The binder in these problems, an antibody Fv, covers a surface of a bacterial DUF3850 domain-containing protein that is made mostly of strands. The surface takes in residues near the target's N terminus, a stretch from the middle of the chain, and a glutamate-rich strand that runs into the C-terminal tail. All structures and outcomes here are a structural model's predictions, plausible but unverified by measurement.

Target sequence: MHHKLKILPCYFKAVVAGDKRFEIRNNTDRGFQKGDTIAFEEIEKGLTRDTLTGNAVHAKITCVIDYNQFSNQVVFGFEVIEEFSNE

Starting design: VH: QVQLKESGPGLVAPSQSLSITCTVSGFSLTKYGVHWVRQPPGKGLEWLGVIYKRGSEEYNSALMSRLSINRDNSKSQVFLKLNSLQTDDTAIYYCARTGHGGIRALDYWGQGTLVTVSA VL: DIQMTQSPASLSASVGETVTITCRASENIDNELAWYQHKQGKSPQLLVYNADKLAEGVPSRFSGSGSGTQFSLKINSLQPEDFGSYYCQHYFGFRLTFGGGTKLEIK

Modelled complex:
Amino acid sequence: MHHKLKILPCYFKAVVAGDKRFEIRNNTDRGFQKGDTIAFEEIEKGLTRDTLTGNAVHAKITCVIDYNQFSNQVVFGFEVIEEFSNE
Amino acid sequence: QVQLKESGPGLVAPSQSLSITCTVSGFSLTKYGVHWVRQPPGKGLEWLGVIYKRGSEEYNSALMSRLSINRDNSKSQVFLKLNSLQTDDTAIYYCARTGHGGIRALDYWGQGTLVTVSA
Amino acid sequence: DIQMTQSPASLSASVGETVTITCRASENIDNELAWYQHKQGKSPQLLVYNADKLAEGVPSRFSGSGSGTQFSLKINSLQPEDFGSYYCQHYFGFRLTFGGGTKLEIK
């Protein structure tokens, strides 16, 4: 399954640099599973809405942990596969 | 100016391997992905695979056992290899670039090279 | 893999007419869809990306629309140079798939 997730610029930069290798997300609608793919889409927050910057990073989920979490929350690790940006 | 140019063998016998080179200019392979697409005679476009700027590869699932894509960034070349050729591998083969800025559509294409697989 | 169903397979129209070509994805692909024009003897040319964004240099008589699973390419006021084949293509996820194509013949 492929998921599109929004990410703030500071976390986007950390993902690209290899410093951020996991996420904590609500898992209510569909389960994140090992082997699923993710597009992290960078956004900038605005007063009325967030806007996409056009930058993205594609990743693959390598593990999922739901131990000792509140309902419908998971921690997943990921490996960066590809970056789509103009930098 | 962005350019891509395919260079292939023209005619190849069945069961042999096909090798095509895509030579690019006007951009760096470390900044853009390159895709391979073919069109068999009288048929539509078929995506074959990609090598992305970080070097990750993806392939058409129907062909992945016979395909490989490699590159030499210093020579600005991307290579397509297709093994165990069959006559239905006859097609025009294109290389194409991923778009600028995270646009993942294919914005620049090579002229294409015809490869005929025939005894 | 995500399948792209394109219709019609062929279409005849007169210069000056407006035509619409449609493309349906087997699952939600958001707006990650492109349209290409492919004239015989030429390379494919990008017309539309992200479902509704016109590529640079493409005449404004071309427009794309749709999201999710249903998409359209509209060509207003057909010109003689618009004949050829048209393909949709998704780039949702890590792999890409083309639609079957639409051959546009102008009379």

Binder residues are labelled VH or VL, and all others belong to the target. Numbering runs sequentially along each chain and follows no antibody scheme. Each mutant is made from and compared with the current lead, initially the starting design.

Problem 1. Phenylalanine in place of VH Arg54: keep or toss, binding-wise?

Solution. Toss; predicted binding worsens greatly. In CDR-H2, Arg54 forms a salt bridge with Glu83 and hydrogen-bonds to the backbone of Val16, while its own backbone bonds to Glu82. The mutant has no reliable pose, but a phenyl ring offers neither charge nor hydrogen-bond donors, which probably explains the loss.

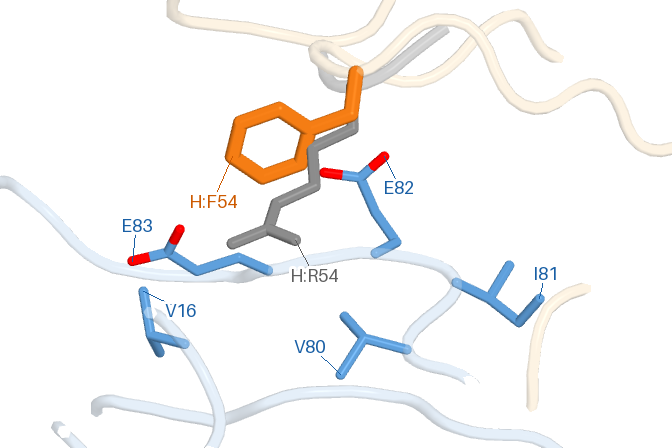
Phenylalanine (new, orange) in place of VH Arg54 (old, gray), overlaid on the earlier pose with target Val16, Glu82 and Glu83 (blue). Only one of the repeated predictions is pictured each time, with dashes for its possible hydrogen bonds; only those that persist from model to model count as bonds in the text.

Problem 2. Tighter or looser binding with arginine in place of VH Lys53 and asparagine in place of VL Asp30?

Solution. Much looser, the model predicts. Lys53 in CDR-H2 lies against Glu83 and bonds to Glu82 through its backbone, and Asp30 in CDR-L1 forms a salt bridge with Lys4. Neutral asparagine cannot keep that ion pair, and arginine retains lysine's charge but adds bulk. With no trustworthy pose, either change or both could be responsible.

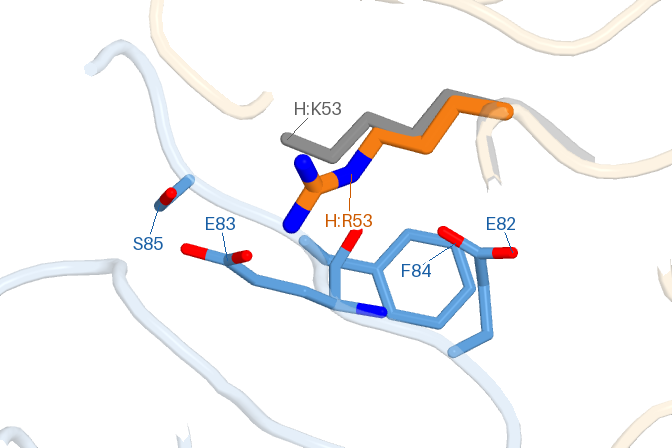
Arginine in place of VH Lys53, overlaid on the earlier pose near target Glu82, Glu83, Phe84 and Ser85.

Problem 3. Classify the effect on binding of arginine in place of VH Gly102 as increased, decreased or unchanged.

Solution. Essentially unchanged, as computed. Gly102 in CDR-H3 only grazes Gly54 and the tail from Phe84 to Asn86. Arginine rests against Gly54, Ser85 and Asn86 and hydrogen-bonds to the Thr53 backbone, and VL Phe94 gains contact with Lys60. However, VH Arg54 lets go of Glu82 and VH Arg104 leaves His58, so gains and losses may cancel. The current lead stays.

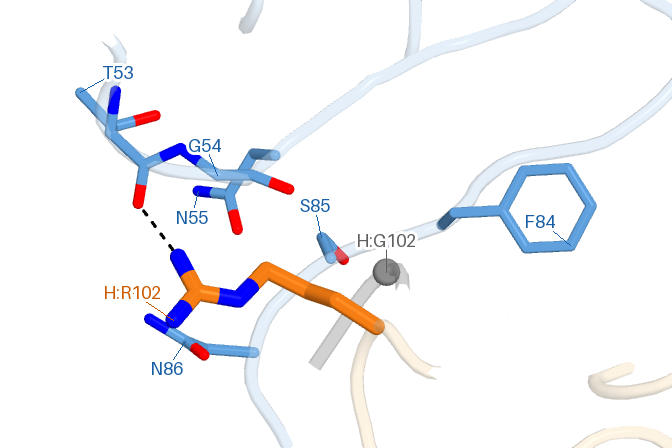
Arginine in place of VH Gly102, with target Thr53, Gly54, Ser85 and Asn86.

Problem 4. How is binding affected by tyrosine in place of VL Gly93?

Solution. Very negatively, in the prediction. Gly93 in CDR-L3 just brushes His2 and His58, and the mutant cannot be placed with confidence. There may be no room for a ring here, or the loop may need glycine's backbone freedom.

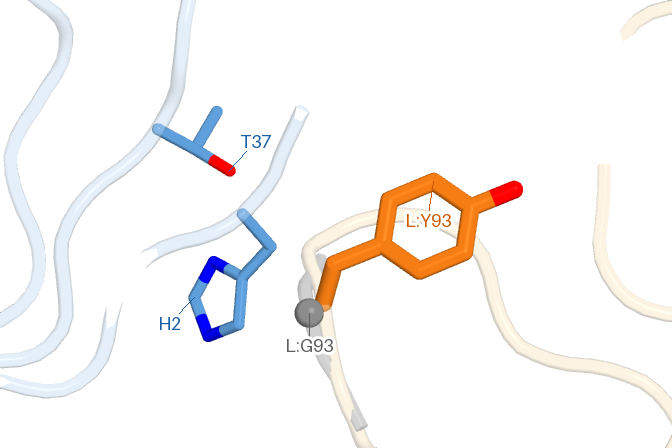
Tyrosine in place of VL Gly93, with target His2 and Thr37.

Problem 5. Does valine in place of VL Phe94 improve recognition of the target?

Solution. No; predicted recognition is about the same. Phe94 in CDR-L3 spreads over Thr37, His58, Ala59 and Ile81, whereas valine reaches only Thr37. The contacts do not explain why this costs so little, but the aromatic ring appears dispensable. The current lead keeps phenylalanine.

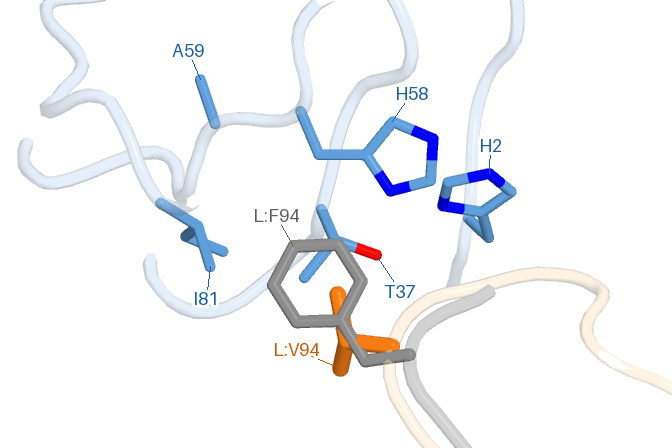
Valine in place of VL Phe94, with target Thr37, His58, Ala59 and Ile81.

Problem 6. What happens to binding with proline in place of VH Gly102?

Solution. It likely stays put. Proline turns a glancing contact with Gly54 into a closer one, but VH Arg54 again loses its hold on Glu82. The position seems to tolerate a rigid residue without profiting from it, and the change is not adopted.

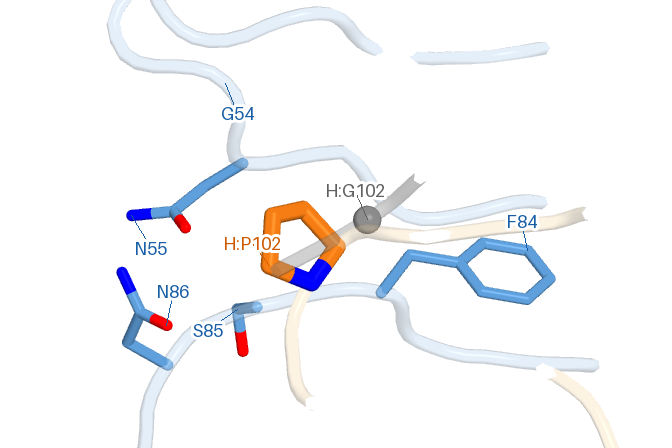
Proline in place of VH Gly102, with target Gly54, Asn55 and Phe84.

Problem 7. Glutamate in place of VH Gly55 and arginine in place of VL Asn31: keep or toss?

Solution. Keep; predicted binding improves, and this mutant becomes the current lead. Position 55 in CDR-H2 only skims Glu82, both before and after. In CDR-L1, Asn31 lightly touches Lys4, while the arginine makes no lasting contact with the target. The contacts do not account for the gain, and neither change can be credited alone.

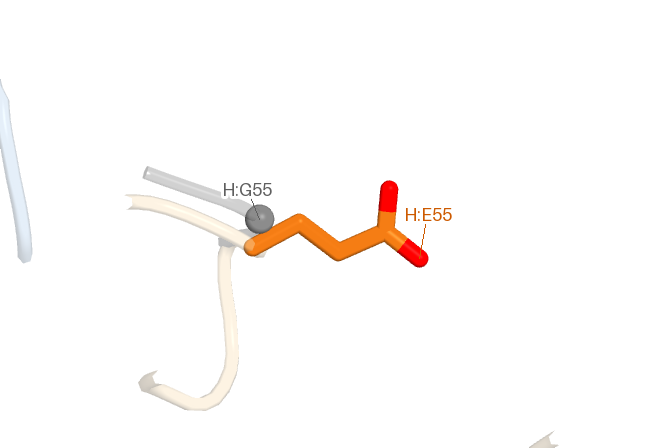
Glutamate in place of VH Gly55, with no target residue near enough to be drawn.

Problem 8. Tighter or looser binding with tyrosine in place of VL Phe92?

Solution. Neither, really, according to the model. Phe92 in CDR-L3 lies against His2 and Lys4. Tyrosine stays on His2 and hydrogen-bonds to its backbone, but gives up Lys4. In the tail, VH Gly101 gains a backbone-to-backbone bond with Ser85 as VH His100 loses its bond to Asn86. This looks like an even trade, and the current lead stands.

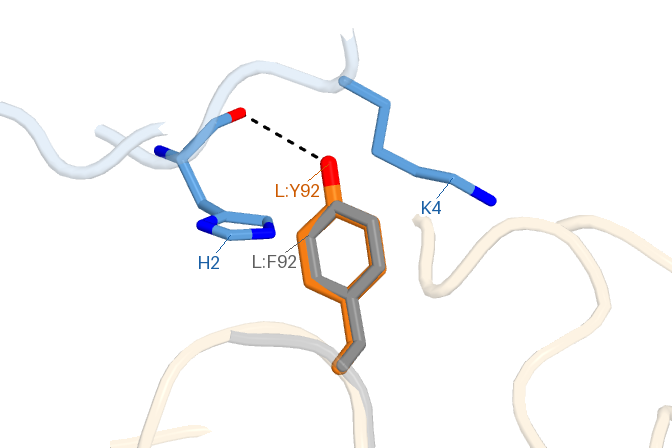
Tyrosine in place of VL Phe92, with target His2 and Lys4.

Problem 9. With lysine in place of VH Arg104 and glutamate in place of VL Asp30, is binding increased, decreased or unchanged?

Solution. Sharply decreased, by prediction. Arg104 in CDR-H3 rests on Phe84, and Asp30 pairs with Lys4. Both changes preserve charge, yet no dependable pose emerges. Lysine lacks the flat guanidinium group that suits an aromatic neighbour, and glutamate's extra length may misplace the salt bridge. Their effects cannot be separated.

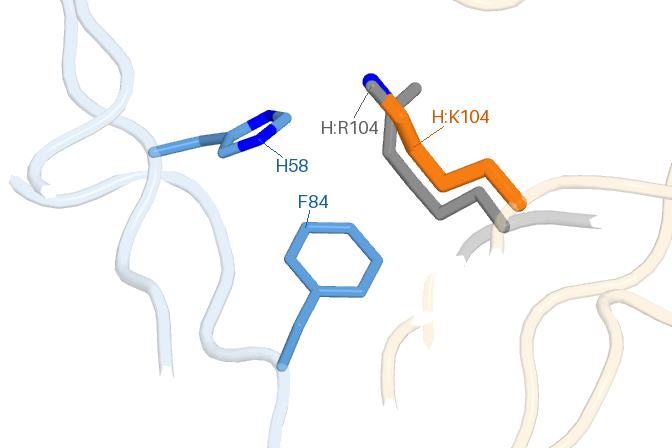
Lysine in place of VH Arg104, with target His58 and Phe84.

Problem 10. How is binding affected by tyrosine in place of VH Gly101 and asparagine in place of VL Gly93?

Solution. Negatively, the model suggests. Gly101 in CDR-H3 bonds to Asn86 through its backbone, and Gly93 sits lightly by His2 and His58. The mutant's placement is uncertain. Either loop may need glycine's small size or flexibility, which would fit the earlier result for tyrosine at VL 93.

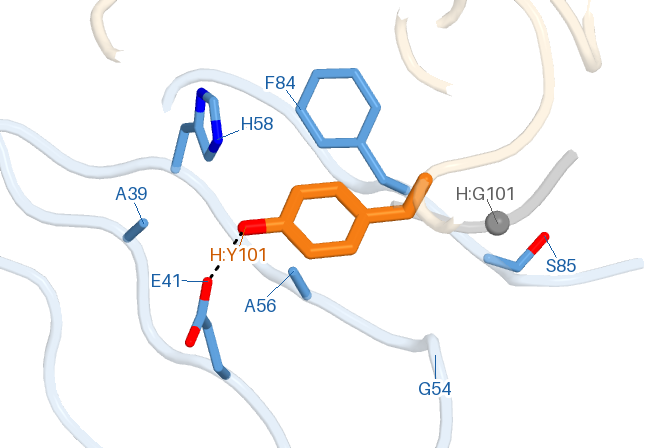
Tyrosine in place of VH Gly101, with target Glu41, Ala56, His58, Phe84 and Ser85.

Problem 11. Does recognition improve with arginine in place of VH His100, tryptophan in place of VL Phe92 and leucine in place of VL Phe94?

Solution. Yes, predicted recognition improves, and all three changes enter the current lead. Tryptophan keeps an aromatic face against His2 and Lys4. Leucine leaves phenylalanine's contacts with His2 and Thr37, retains His58 and Ile81, and adds Glu82 and Phe84. In CDR-H3, arginine gives up histidine's hydrogen bond to Asn86 and only grazes the tail, while VH Gly101 gains a backbone bond with Ser85. Leucine's fit among nonpolar neighbours may help, but no mutant isolates the source of the gain.

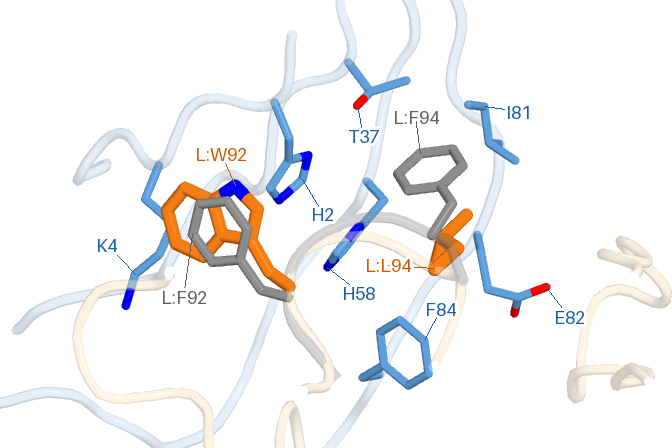
Leucine in place of VL Phe94 and tryptophan in place of VL Phe92, with target His2, Lys4, His58, Ile81 and Phe84.

Problem 12. What happens to binding with asparagine in place of VL Leu94?

Solution. It likely falls steeply. Asparagine hydrogen-bonds to His58 but loses leucine's packing against His58, Ile81, Glu82 and Phe84. CDR-H2 contacts shift too: VH Lys53 trades Ser85 for bonds to Glu82 and Glu83, VH Arg54 loses packing with Glu83, and VH Ser56 loses its bond to Glu82. Since phenylalanine, valine and leucine are all tolerated, the site seems to need nonpolar character more than a particular size.

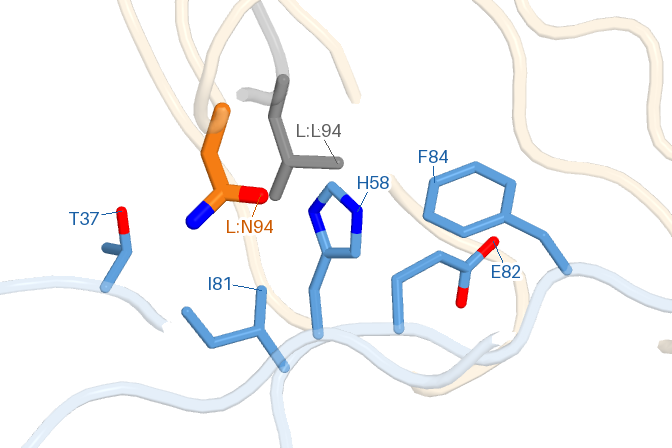
Asparagine in place of VL Leu94, with target His58, Ile81, Glu82 and Phe84.

Problem 13. Tyrosine in place of VH Arg54, histidine in place of VH Ser56 and asparagine in place of VL Leu94: keep or toss?

Solution. Toss; computed binding is far worse, and the pose is unresolved. The changes remove arginine's salt bridge to Glu83, the serine that bonds to Glu82, and the leucine beside Ile81 and Phe84. Asparagine at VL 94 is already very costly alone, so this says little about the other two changes.

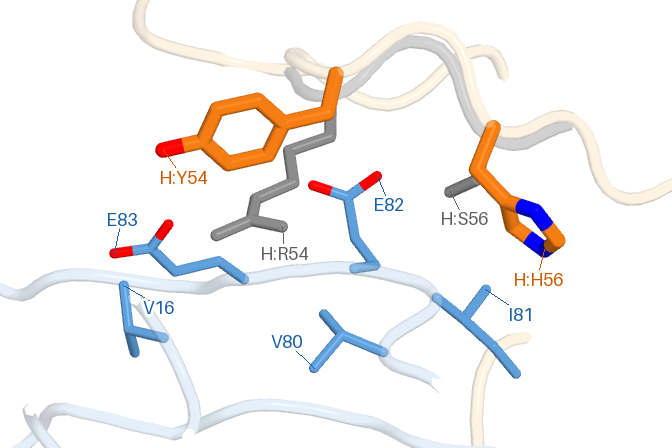
Tyrosine in place of VH Arg54 and histidine in place of VH Ser56, overlaid on the earlier pose with target Val16, Ile81, Glu82 and Glu83.

Problem 14. Tighter or looser binding with glutamate in place of VH Ser56?

Solution. Far looser, as modelled. Serine in CDR-H2 hydrogen-bonds to Glu82. Glutamate lies against Ile81 instead and brings its negative charge close to Glu79. Neighbouring contacts are reshuffled, with VH Lys53 leaving Ser85 for Glu82 and VL Leu94 leaving Glu82. The lost bond and repulsion from this acidic strand probably both contribute.

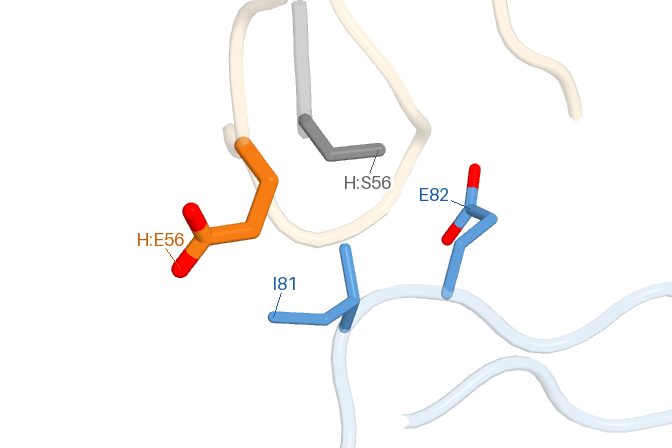
Glutamate in place of VH Ser56, with target Ile81 and Glu82.

Problem 15. Classify the effect on binding of leucine in place of VH Gly102 as increased, decreased or unchanged.

Solution. Increased, in the prediction, and the change is kept. In the current lead, glycine makes a backbone-to-backbone bond with Gly54. Leucine replaces it with side-chain packing against Glu41, Leu52 and Gly54, and VH Ser56 settles closer against Glu82. Arginine and proline reach neither Glu41 nor Leu52, so leucine's nonpolar reach may be what counts, although those two were tried in an earlier lead.

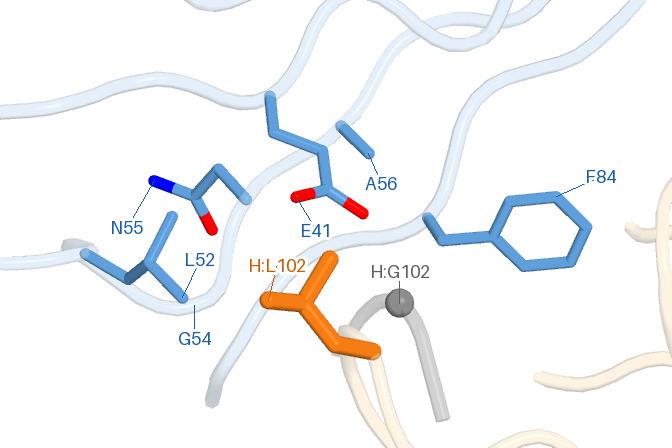
Leucine in place of VH Gly102, with target Glu41, Leu52 and Gly54.

This last mutant is the best design overall. It carries VH Glu55, Arg100 and Leu102 with VL Arg31, Trp92 and Leu94. It is predicted to bind far better than the starting design, with moderate confidence in the interface.

Final design: VH: QVQLKESGPGLVAPSQSLSITCTVSGFSLTKYGVHWVRQPPGKGLEWLGVIYKRESEEYNSALMSRLSINRDNSKSQVFLKLNSLQTDDTAIYYCARTGRGLIRALDYWGQGTLVTVSA VL: DIQMTQSPASLSASVGETVTITCRASENIDRELAWYQHKQGKSPQLLVYNADKLAEGVPSRFSGSGSGTQFSLKINSLQPEDFGSYYCQHYWGLRLTFGGGTKLEIK

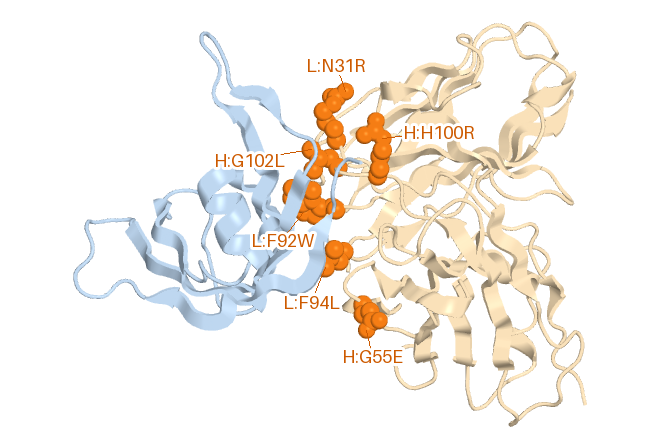
The whole final complex, with the target pale blue, the binder pale orange and side chains that differ from the start as orange spheres.

Along the target's acidic strand, the predictions favor arginine at VH 54, linking Glu83 and the Val16 backbone, and a small hydrogen-bond donor at VH 56 for Glu82. They favor nonpolar side chains at VL 94, beside Ile81 and Phe84, and at VH 102, beside Leu52, with leucine at both in the best design. Aromatic rings suit VL 92, against His2 and Lys4.

On less direct evidence, they favor retaining VH Lys53 by Glu83, VH Arg104 on Phe84, VL Asp30 opposite Lys4, and VH Gly101 along the tail. In the final model, VH Arg100 also bonds to Asn86, and VH Lys31 and VL Glu32 form salt bridges with Glu87 and Lys4, respectively, though none of these is tested alone. The predictions argue against an aromatic at VH 54, an acid at VH 56, a polar residue such as asparagine at VL 94, and added bulk at VL Gly93.